**Supplementary Note: Sequential substitutions in a minibinder directed at an ACT domain-containing protein**

The target is an ACT domain-containing protein from the PVC group of bacteria; the chain shown may be one domain of it.

Target sequence: MQFKIEKVDVWMGMAADKPGALGEMLERISKAGAQLEFIFARPAGKDQAVFFLAPVKGTAVLKAARTMGIKKSEQMVSFRIHGPDRAGLGAKIACAMGSEGINISGFSGMTMAKQCLGYMGVNKKDAARAQKILKKILQP

Starting binder sequence: NEAAEVFKLYEAMRRTGKLPKDATEIYRDDKTRIGIYRFDHGSLTVFVLAPEDDDGKPRVSFLTFFNNDDDLDS

Co-folded model of the target and the binder:
Amino acid sequence: MQFKIEKVDVWMGMAADKPGALGEMLERISKAGAQLEFIFARPAGKDQAVFFLAPVKGTAVLKAARTMGIKKSEQMVSFRIHGPDRAGLGAKIACAMGSEGINISGFSGMTMAKQCLGYMGVNKKDAARAQKILKKILQP
Amino acid sequence: NEAAEVFKLYEAMRRTGKLPKDATEIYRDDKTRIGIYRFDHGSLTVFVLAPEDDDGKPRVSFLTFFNNDDDLDS
Repeated sequence: MQFKIEKVDVWMGMAADKPGALGEMLERISKAGAQLEFIFARPAGKDQAVFFLAPVKGTAVLKAARTMGIKKSEQMVSFRIHGPDRAGLGAKIACAMGSEGINISGFSGMTMAKQCLGYMGVNKKDAARAQKILKKILQP
Repeated sequence: NEAAEVFKLYEAMRRTGKLPKDATEIYRDDKTRIGIYRFDHGSLTVFVLAPEDDDGKPRVSFLTFFNNDDDLDS
């Protein structure tokens, strides 16, 4: 099994910073057929949270996203990394990014059944360099 | 760097079944016994999911972290 690396757009929106608000948003977009693999949220001012999610694709999902005010991020992109579970791989990638001055804005991932799947978020200005580093590490 | 340290912590938690001492349980599903735990590492906010294994010990399987001071919100 080889590593697959895919550049994936990150989508963002706002929700009330209260219990259940993020869950209601997720339920709505899931009803439209979204199968999200990446999500995180953080406070974004008074009583608001910004959230980031991926992937957002398909006609019904895109229509639902628009009605919910969910838009493609202009500043963040992610790399979807899928492949065999290797000890120390995450740290190796993070060290390489730091050595090149590339900030990891966010990460979400899991390990199961000797495989890993993760999304690494970076500023779009760093995407080309980040991709080269990932390929060097994962697809030598 | 802080992200590399978080990945090392994640692997240690998976290996040992022990969470950081300052981890806070923010959610637990009573049926599945899956817990979500939060801790800080430097400027990063870190979340892990830890379903219990057959021995009742946490089995860490998901990692999420983000930088609180990132300016990608606009």

All structures and binding outcomes below are computed, and no laboratory affinity measurement supports them.

Trial 1. In the variant with A to M at position 4 and S to A at position 74, recognition of the target was predicted to be about intact relative to the parent sequence, here the starting binder. A4, on the binder's first helix, only grazed target residues A91, A94 and C95, whereas M4 packed against all three. At the C-terminal end, S74 had hydrogen-bonded to target Q75, and A74 kept only a faint contact there. The added nonpolar contact may have offset the lost polar one. The parent sequence was retained.

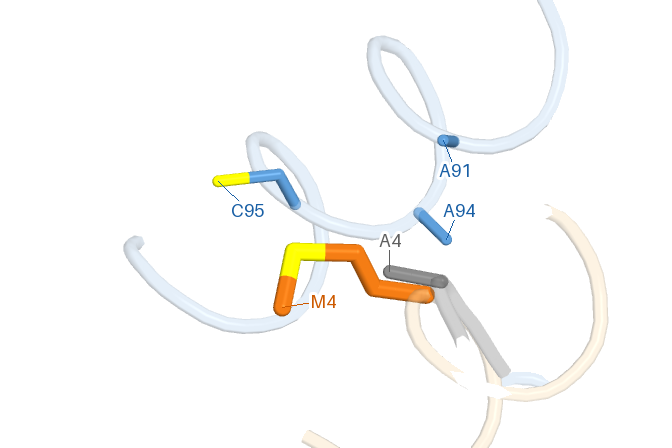
Close-up of A to M at binder position 4, with the old side chain in gray, the new one in orange and target residues A91, A94 and C95 in blue. These views use one predicted model apiece and draw its polar contacts as dashes; the description keeps to bonds found in a majority of the models.

Trial 2. Against the target, A to K at position 4 with R to H at position 14 made for a worse predicted binder. Both residues lie on the first helix. In the parent sequence, A4 sat lightly beside A91, A94 and C95, while R14 formed a salt bridge with target D85 and a hydrogen bond to T111. The variant's placement was too uncertain for its new contacts to be read. A charged lysine probably suits the small, mostly nonpolar surface near A91 poorly, but the pair cannot be separated. Neither substitution was kept.

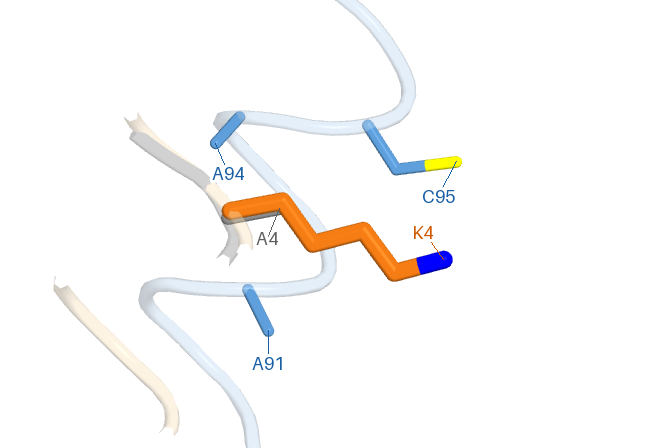
Close-up of A to K at binder position 4, with target residues A91, A94 and C95.

Trial 3. In the variant with N to S at position 1 and E to D at position 11, the bond with the target was predicted to be about as strong as in the parent sequence. The N1 side chain had hydrogen-bonded to the backbone of target A94; S1 merely brushed A94 and C95. On the first helix, D11 preserved the hydrogen bond from E11 to the backbone of G88 but gave up packing on A87. Aspartate keeps the acidic group on a shorter side chain, which plausibly explains why that bond survived. The parent sequence stood.

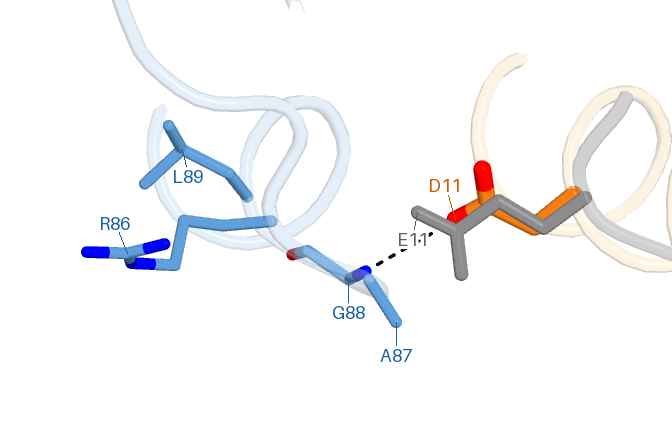
Close-up of E to D at binder position 11, with target residues R86, A87, G88 and L89.

Trial 4. Scored: N to A at position 1 with R to L at position 14. Predicted verdict: loss. The parent sequence had the N1 hydrogen bond to the A94 backbone, and R14 paired with D85 while bonding to and packing on T111. No trustworthy arrangement was predicted for the variant, so its replacement contacts are unknown. Neither alanine nor leucine has a polar side chain to restore these interactions, a likely but unproven reason for the decline. Both substitutions were dropped.

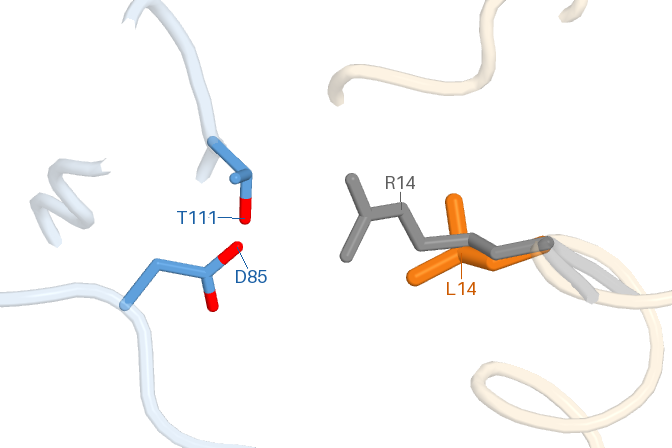
Close-up of R to L at binder position 14, with target residues D85 and T111.

Trial 5. The model said that E to D at position 11 with R to S at position 14 left the interface with the target about intact. D11 again held the backbone of G88 without packing on A87. S14 made no lasting contact, so the salt bridge to D85 and the interactions with T111 disappeared. Loss of the arginine's contacts therefore need not lower predicted binding, and the contacts do not show what compensated. The parent sequence remained unchanged.

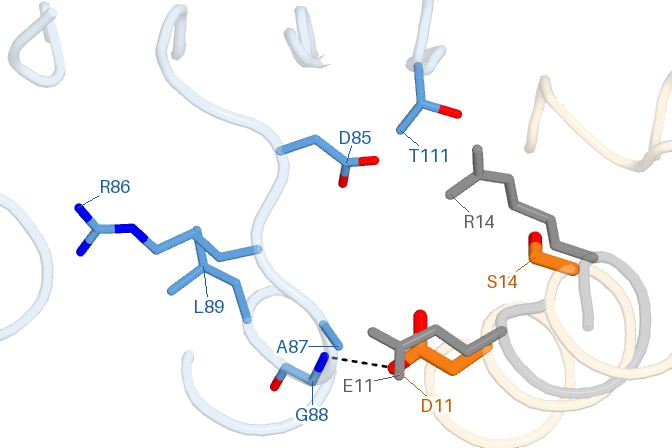
Close-up of E to D at binder position 11 and R to S at position 14, with target residues D85, R86, A87, G88, L89 and T111.

Trial 6. On the matter of D to M at position 70, predicted binding was essentially unaffected. D70 lies in the loop after the binder's fourth strand. Its side chain had hydrogen-bonded to target N103 and S105, and its backbone to R42. M70 had no steady contact with the target; nearby, L72 lost packing on M76 and N123, and D73 lost its salt bridge with R42. Methionine cannot replace the acidic group, yet the contacts do not explain why so much loss carried no predicted cost. The substitution was not carried forward.

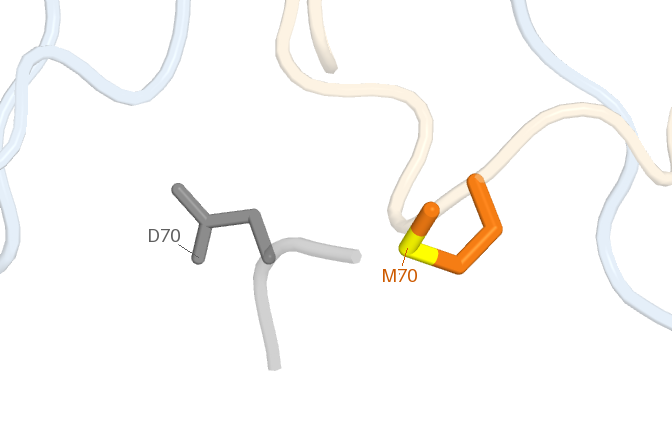
Close-up of D to M at binder position 70, with the old binder laid onto the new pose and no target residue close enough to be drawn.

Trial 7. In the variant with E to D at position 11 and D to L at position 71, recognition of the target was predicted to be far better. D11 kept the hydrogen bond to the G88 backbone. In the C-terminal loop, D71 had made only slight contact with Q75, whereas L71 packed on R42. N67 gained packing on S105, while D70 lost its hydrogen bond to N103 and its packing on S105. Leucine may suit the nonpolar part of the R42 side chain, although the gain belongs to the pair. Both substitutions entered the new parent sequence.

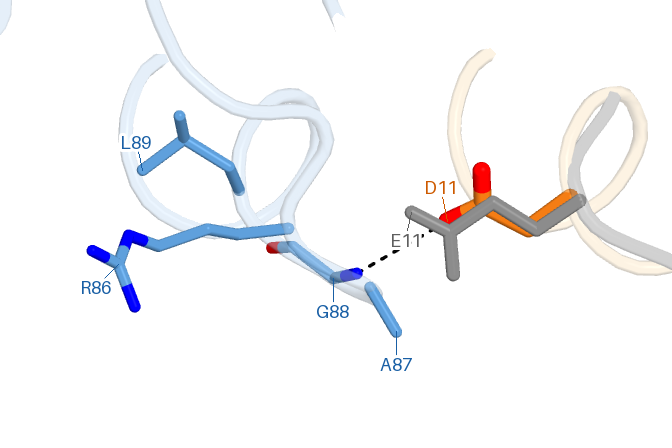
Close-up of E to D at binder position 11, with target residues R86, A87, G88 and L89.

Trial 8. Against the target, K to R at position 8 with F to V at position 62 made for a better predicted binder. R8, on the first helix, retained the packing of K8 on A91 and the same positive charge. On the fourth strand, F62 had packed on G109 and M110; the smaller V62 barely reached them. A4 also lost packing on A94. These contacts do not explain the improvement, and neither substitution can be credited alone. Both were carried forward.

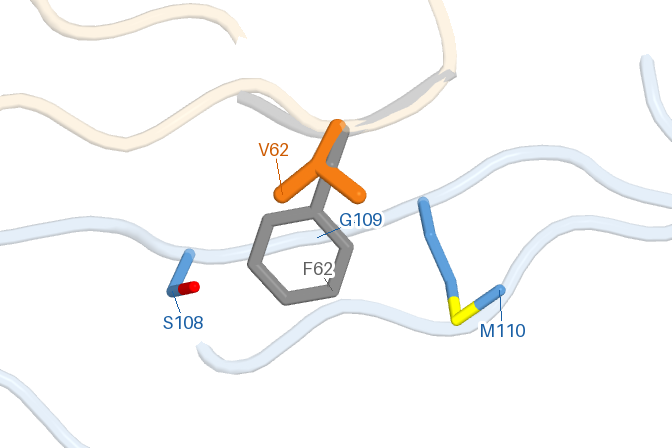
Close-up of F to V at binder position 62, with target residues S108, G109 and M110.

Trial 9. In the variant with F to Y at position 65 and L to M at position 72, the bond with the target was predicted to be far weaker than in the parent sequence. Y65, on the fourth strand, kept the packing on I104 and F107 and the backbone pairing with F107. M72, in the following loop, still packed on M76, S105 and N123 and gained V122, but lost Q75 and the backbone hydrogen bond to R42. Tyrosine's added hydroxyl may be unwelcome beside I104 and F107, though the surviving contacts do not settle the matter. The parent sequence was kept.

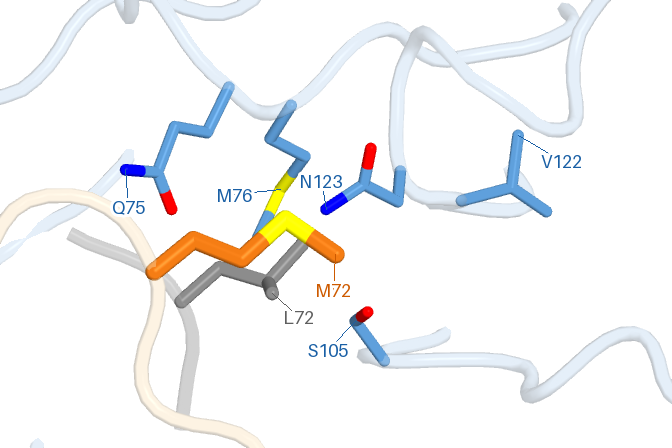
Close-up of L to M at binder position 72, with target residues Q75, M76, S105, V122 and N123.

Trial 10. Scored: F to M at position 65 with L to D at position 71. Predicted verdict: a large loss. M65 held the backbone pairing with F107 and some packing on it, but no longer packed on I104. D71 lost the contact L71 had made with R42. N67 and D70 also lost their interactions with S105. Giving up an aromatic ring at 65 and a nonpolar side chain at 71 may both have hurt, but their shares are unknown. Neither change was retained.

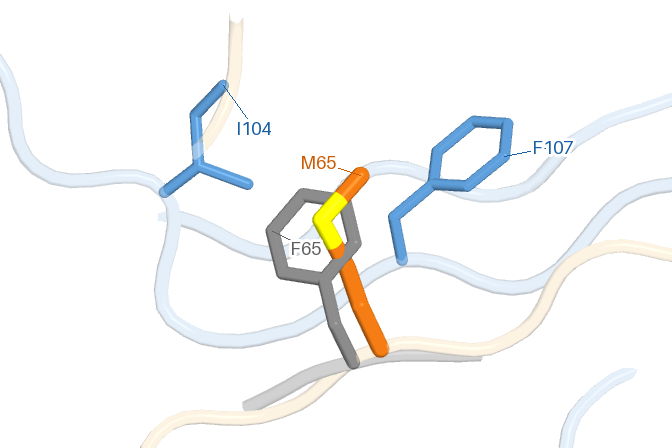
Close-up of F to M at binder position 65, with target residues I104 and F107.

Trial 11. The model said that K to E at position 31 strengthened the interface with the target. This loop residue lay away from the target both before and after the charge reversal. The one recorded gain was elsewhere, where D73 came to pack on target F52. Direct contacts do not explain the improvement, so any effect of position 31 was presumably indirect. E31 joined the parent sequence.

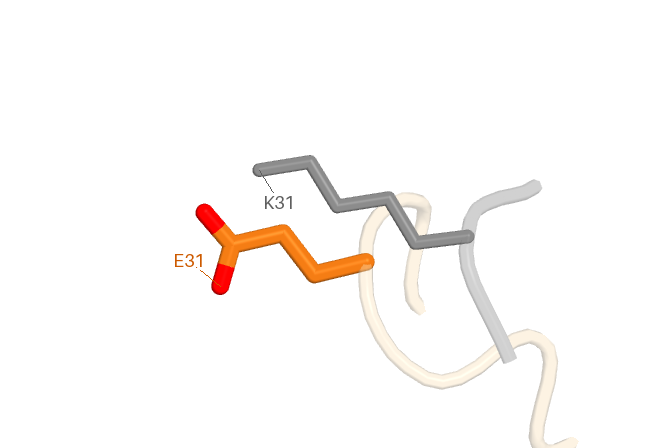
Close-up of K to E at binder position 31, with no target residue close enough to be drawn.

Trial 12. On the matter of A to I at position 4 with N to T at position 67, predicted binding suffered badly. A4 had packed on A91; I4 packed on A94 and C95 instead. Nearby, N1 lost its bond to the A94 backbone, R8 its packing on A91, and Y10 its hydrogen bond to T111. T67 kept both the backbone pairing and the packing with S105. Bulky, branched isoleucine may have disturbed the helix's fit, whereas the more flexible methionine had been tolerated in trial 1. The parent sequence was unchanged.

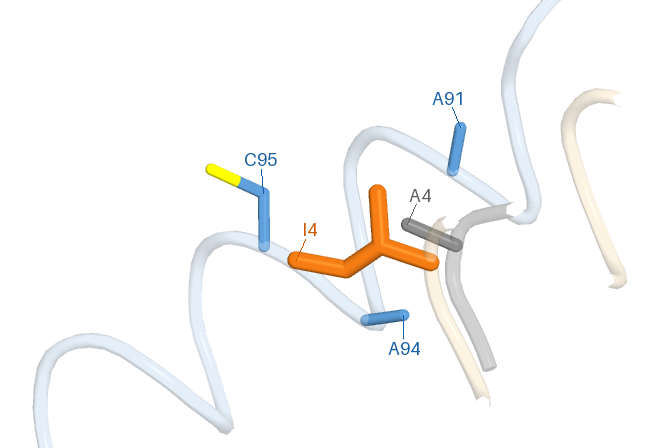
Close-up of A to I at binder position 4, with target residues A91, A94 and C95.

Trial 13. In the variant with R to K at position 14 and D to N at position 73, recognition of the target was predicted to be far poorer. K14 only grazed T111 and lost the salt bridge to D85. D73 had packed on M12, F52, S73 and Q75, with hydrogen bonds to S73 and the backbones of E74 and Q75; N73 barely met M12 and R42. Losing the acidic group at 73 is a plausible contributor, but the paired changes prevent a firm assignment. Both were rejected.

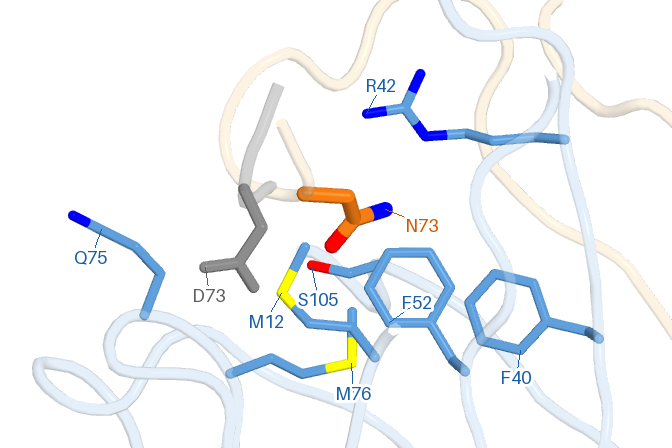
Close-up of D to N at binder position 73, with target residues M12, F40, R42, F52, Q75, M76 and S105.

Trial 14. Against the target, T to L at position 64 with D to N at position 70 made for a far worse predicted binder. T64 had hydrogen-bonded to S108 and packed on it; L64 packed on F40 and S108 without that bond. N70 lost D70's contacts with N103 and S105, while N67 and L71 lost theirs with S105 and R42. Leucine cannot hydrogen-bond through its side chain, which may have contributed. The parent sequence was retained.

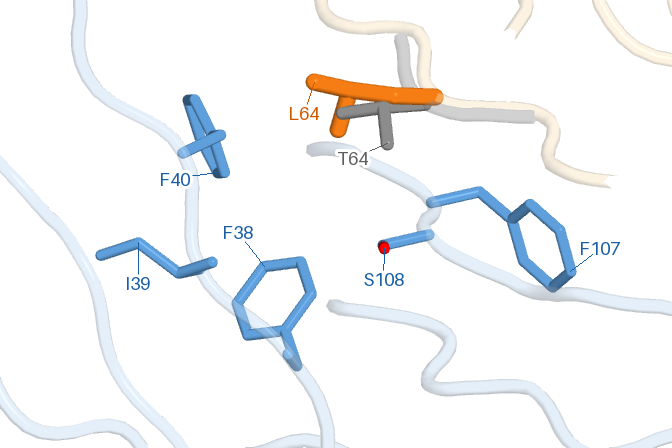
Close-up of T to L at binder position 64, with target residues F38, I39, F40, F107 and S108.

Trial 15. In the variant with I to T at position 36 and F to Y at position 66, the bond with the target was predicted to be stronger than in the parent sequence. Position 36, on the second strand, touched no target residue in either form. On the fourth strand, Y66 preserved the packing of F66 on F40 and R42, while D73 lost its packing on F52. Keeping an aromatic ring probably maintained the contact at 66, but the contacts do not explain the gain. Both substitutions were carried forward.

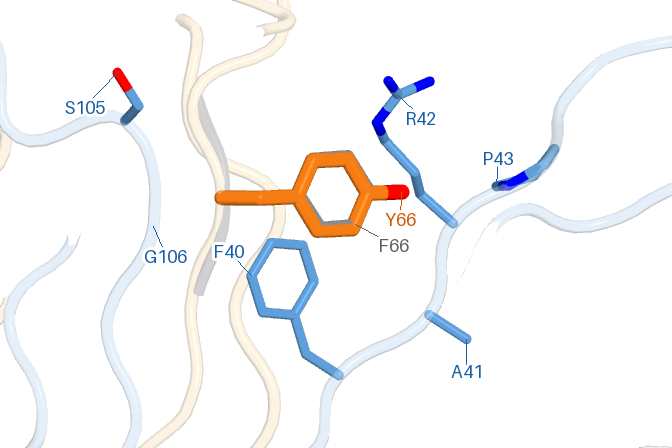
Close-up of F to Y at binder position 66, with target residues F40, A41, R42, P43, S105 and G106.

Trial 16. Scored: Y to R at position 10. Predicted verdict: about neutral. On the first helix, R10 retained the hydrogen bond to T111 and added a salt bridge with D85. D11 gained packing on A87, but R14 lost its hydrogen bond to T111. The new charge pairing may have been offset by that loss, since R14 already served the same acidic residue. Y10 was kept.

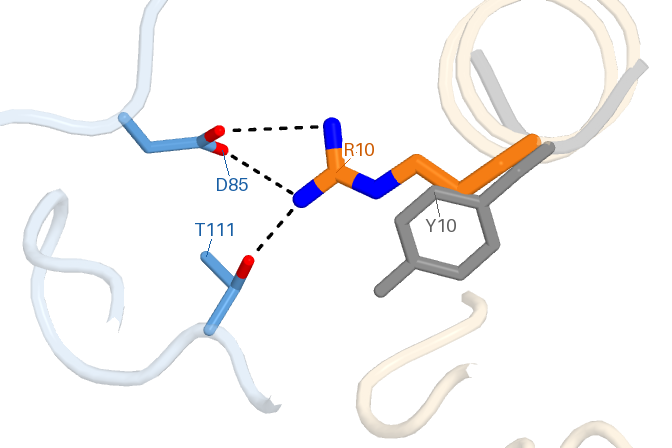
Close-up of Y to R at binder position 10, with target residues D85 and T111.

The parent sequence after trial 15 was therefore the overall best, with binding predicted to be far better than that of the starting binder. It carries R8, D11, E31, T36, V62, Y66 and L71.

Final binder sequence: NEAAEVFRLYDAMRRTGKLPKDATEIYRDDETRIGTYRFDHGSLTVFVLAPEDDDGKPRVSVLTFYNNDDLLDS

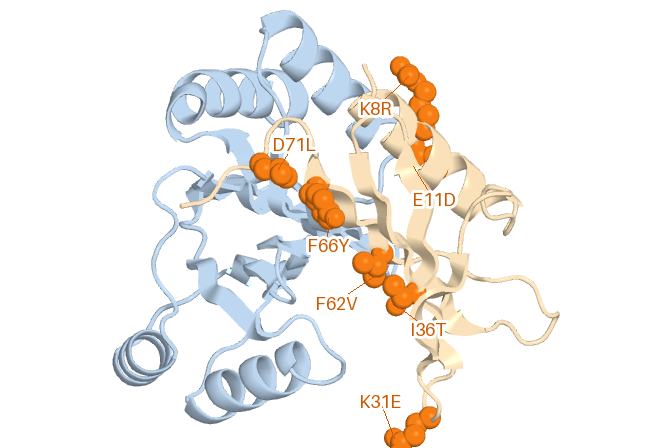
The whole final complex, with the target in pale blue, the binder in pale orange and the side chains that differ from the start as orange spheres.

What this target wants from a binder. The predictions favor a first helix that lies closely on A91 and A94, with F7 supplying nonpolar contact. Position 4 is best kept small: methionine was tolerated, but lysine and isoleucine appeared in losing pairs. An acidic residue at 11 reaches the G88 backbone, and aspartate suffices. R14 suits D85 and T111, but its need is uncertain, because serine was neutral in one pair while histidine, leucine and lysine accompanied losses. Either tyrosine or arginine serves at 10.

On the fourth strand, the predictions favor backbone pairing with T111, G109, F107 and S105, phenylalanine at 65 against I104 and F107, and a polar threonine at 64 for S108. An aromatic residue at 66 suits F40 and R42. Bulk at 62 appears unnecessary. In the loop that follows, leucine at 71 against R42 is favored, with leucine at 72 and aspartate at 73 the safer choices. Position 70 is unresolved: methionine was neutral early, while asparagine accompanied a later loss.

The predictions advise against altering F65, putting charge or branched bulk at 4, and returning an acid to 71, though each warning rests on paired substitutions. Positions away from the target also deserve testing, as the gain with E31 shows.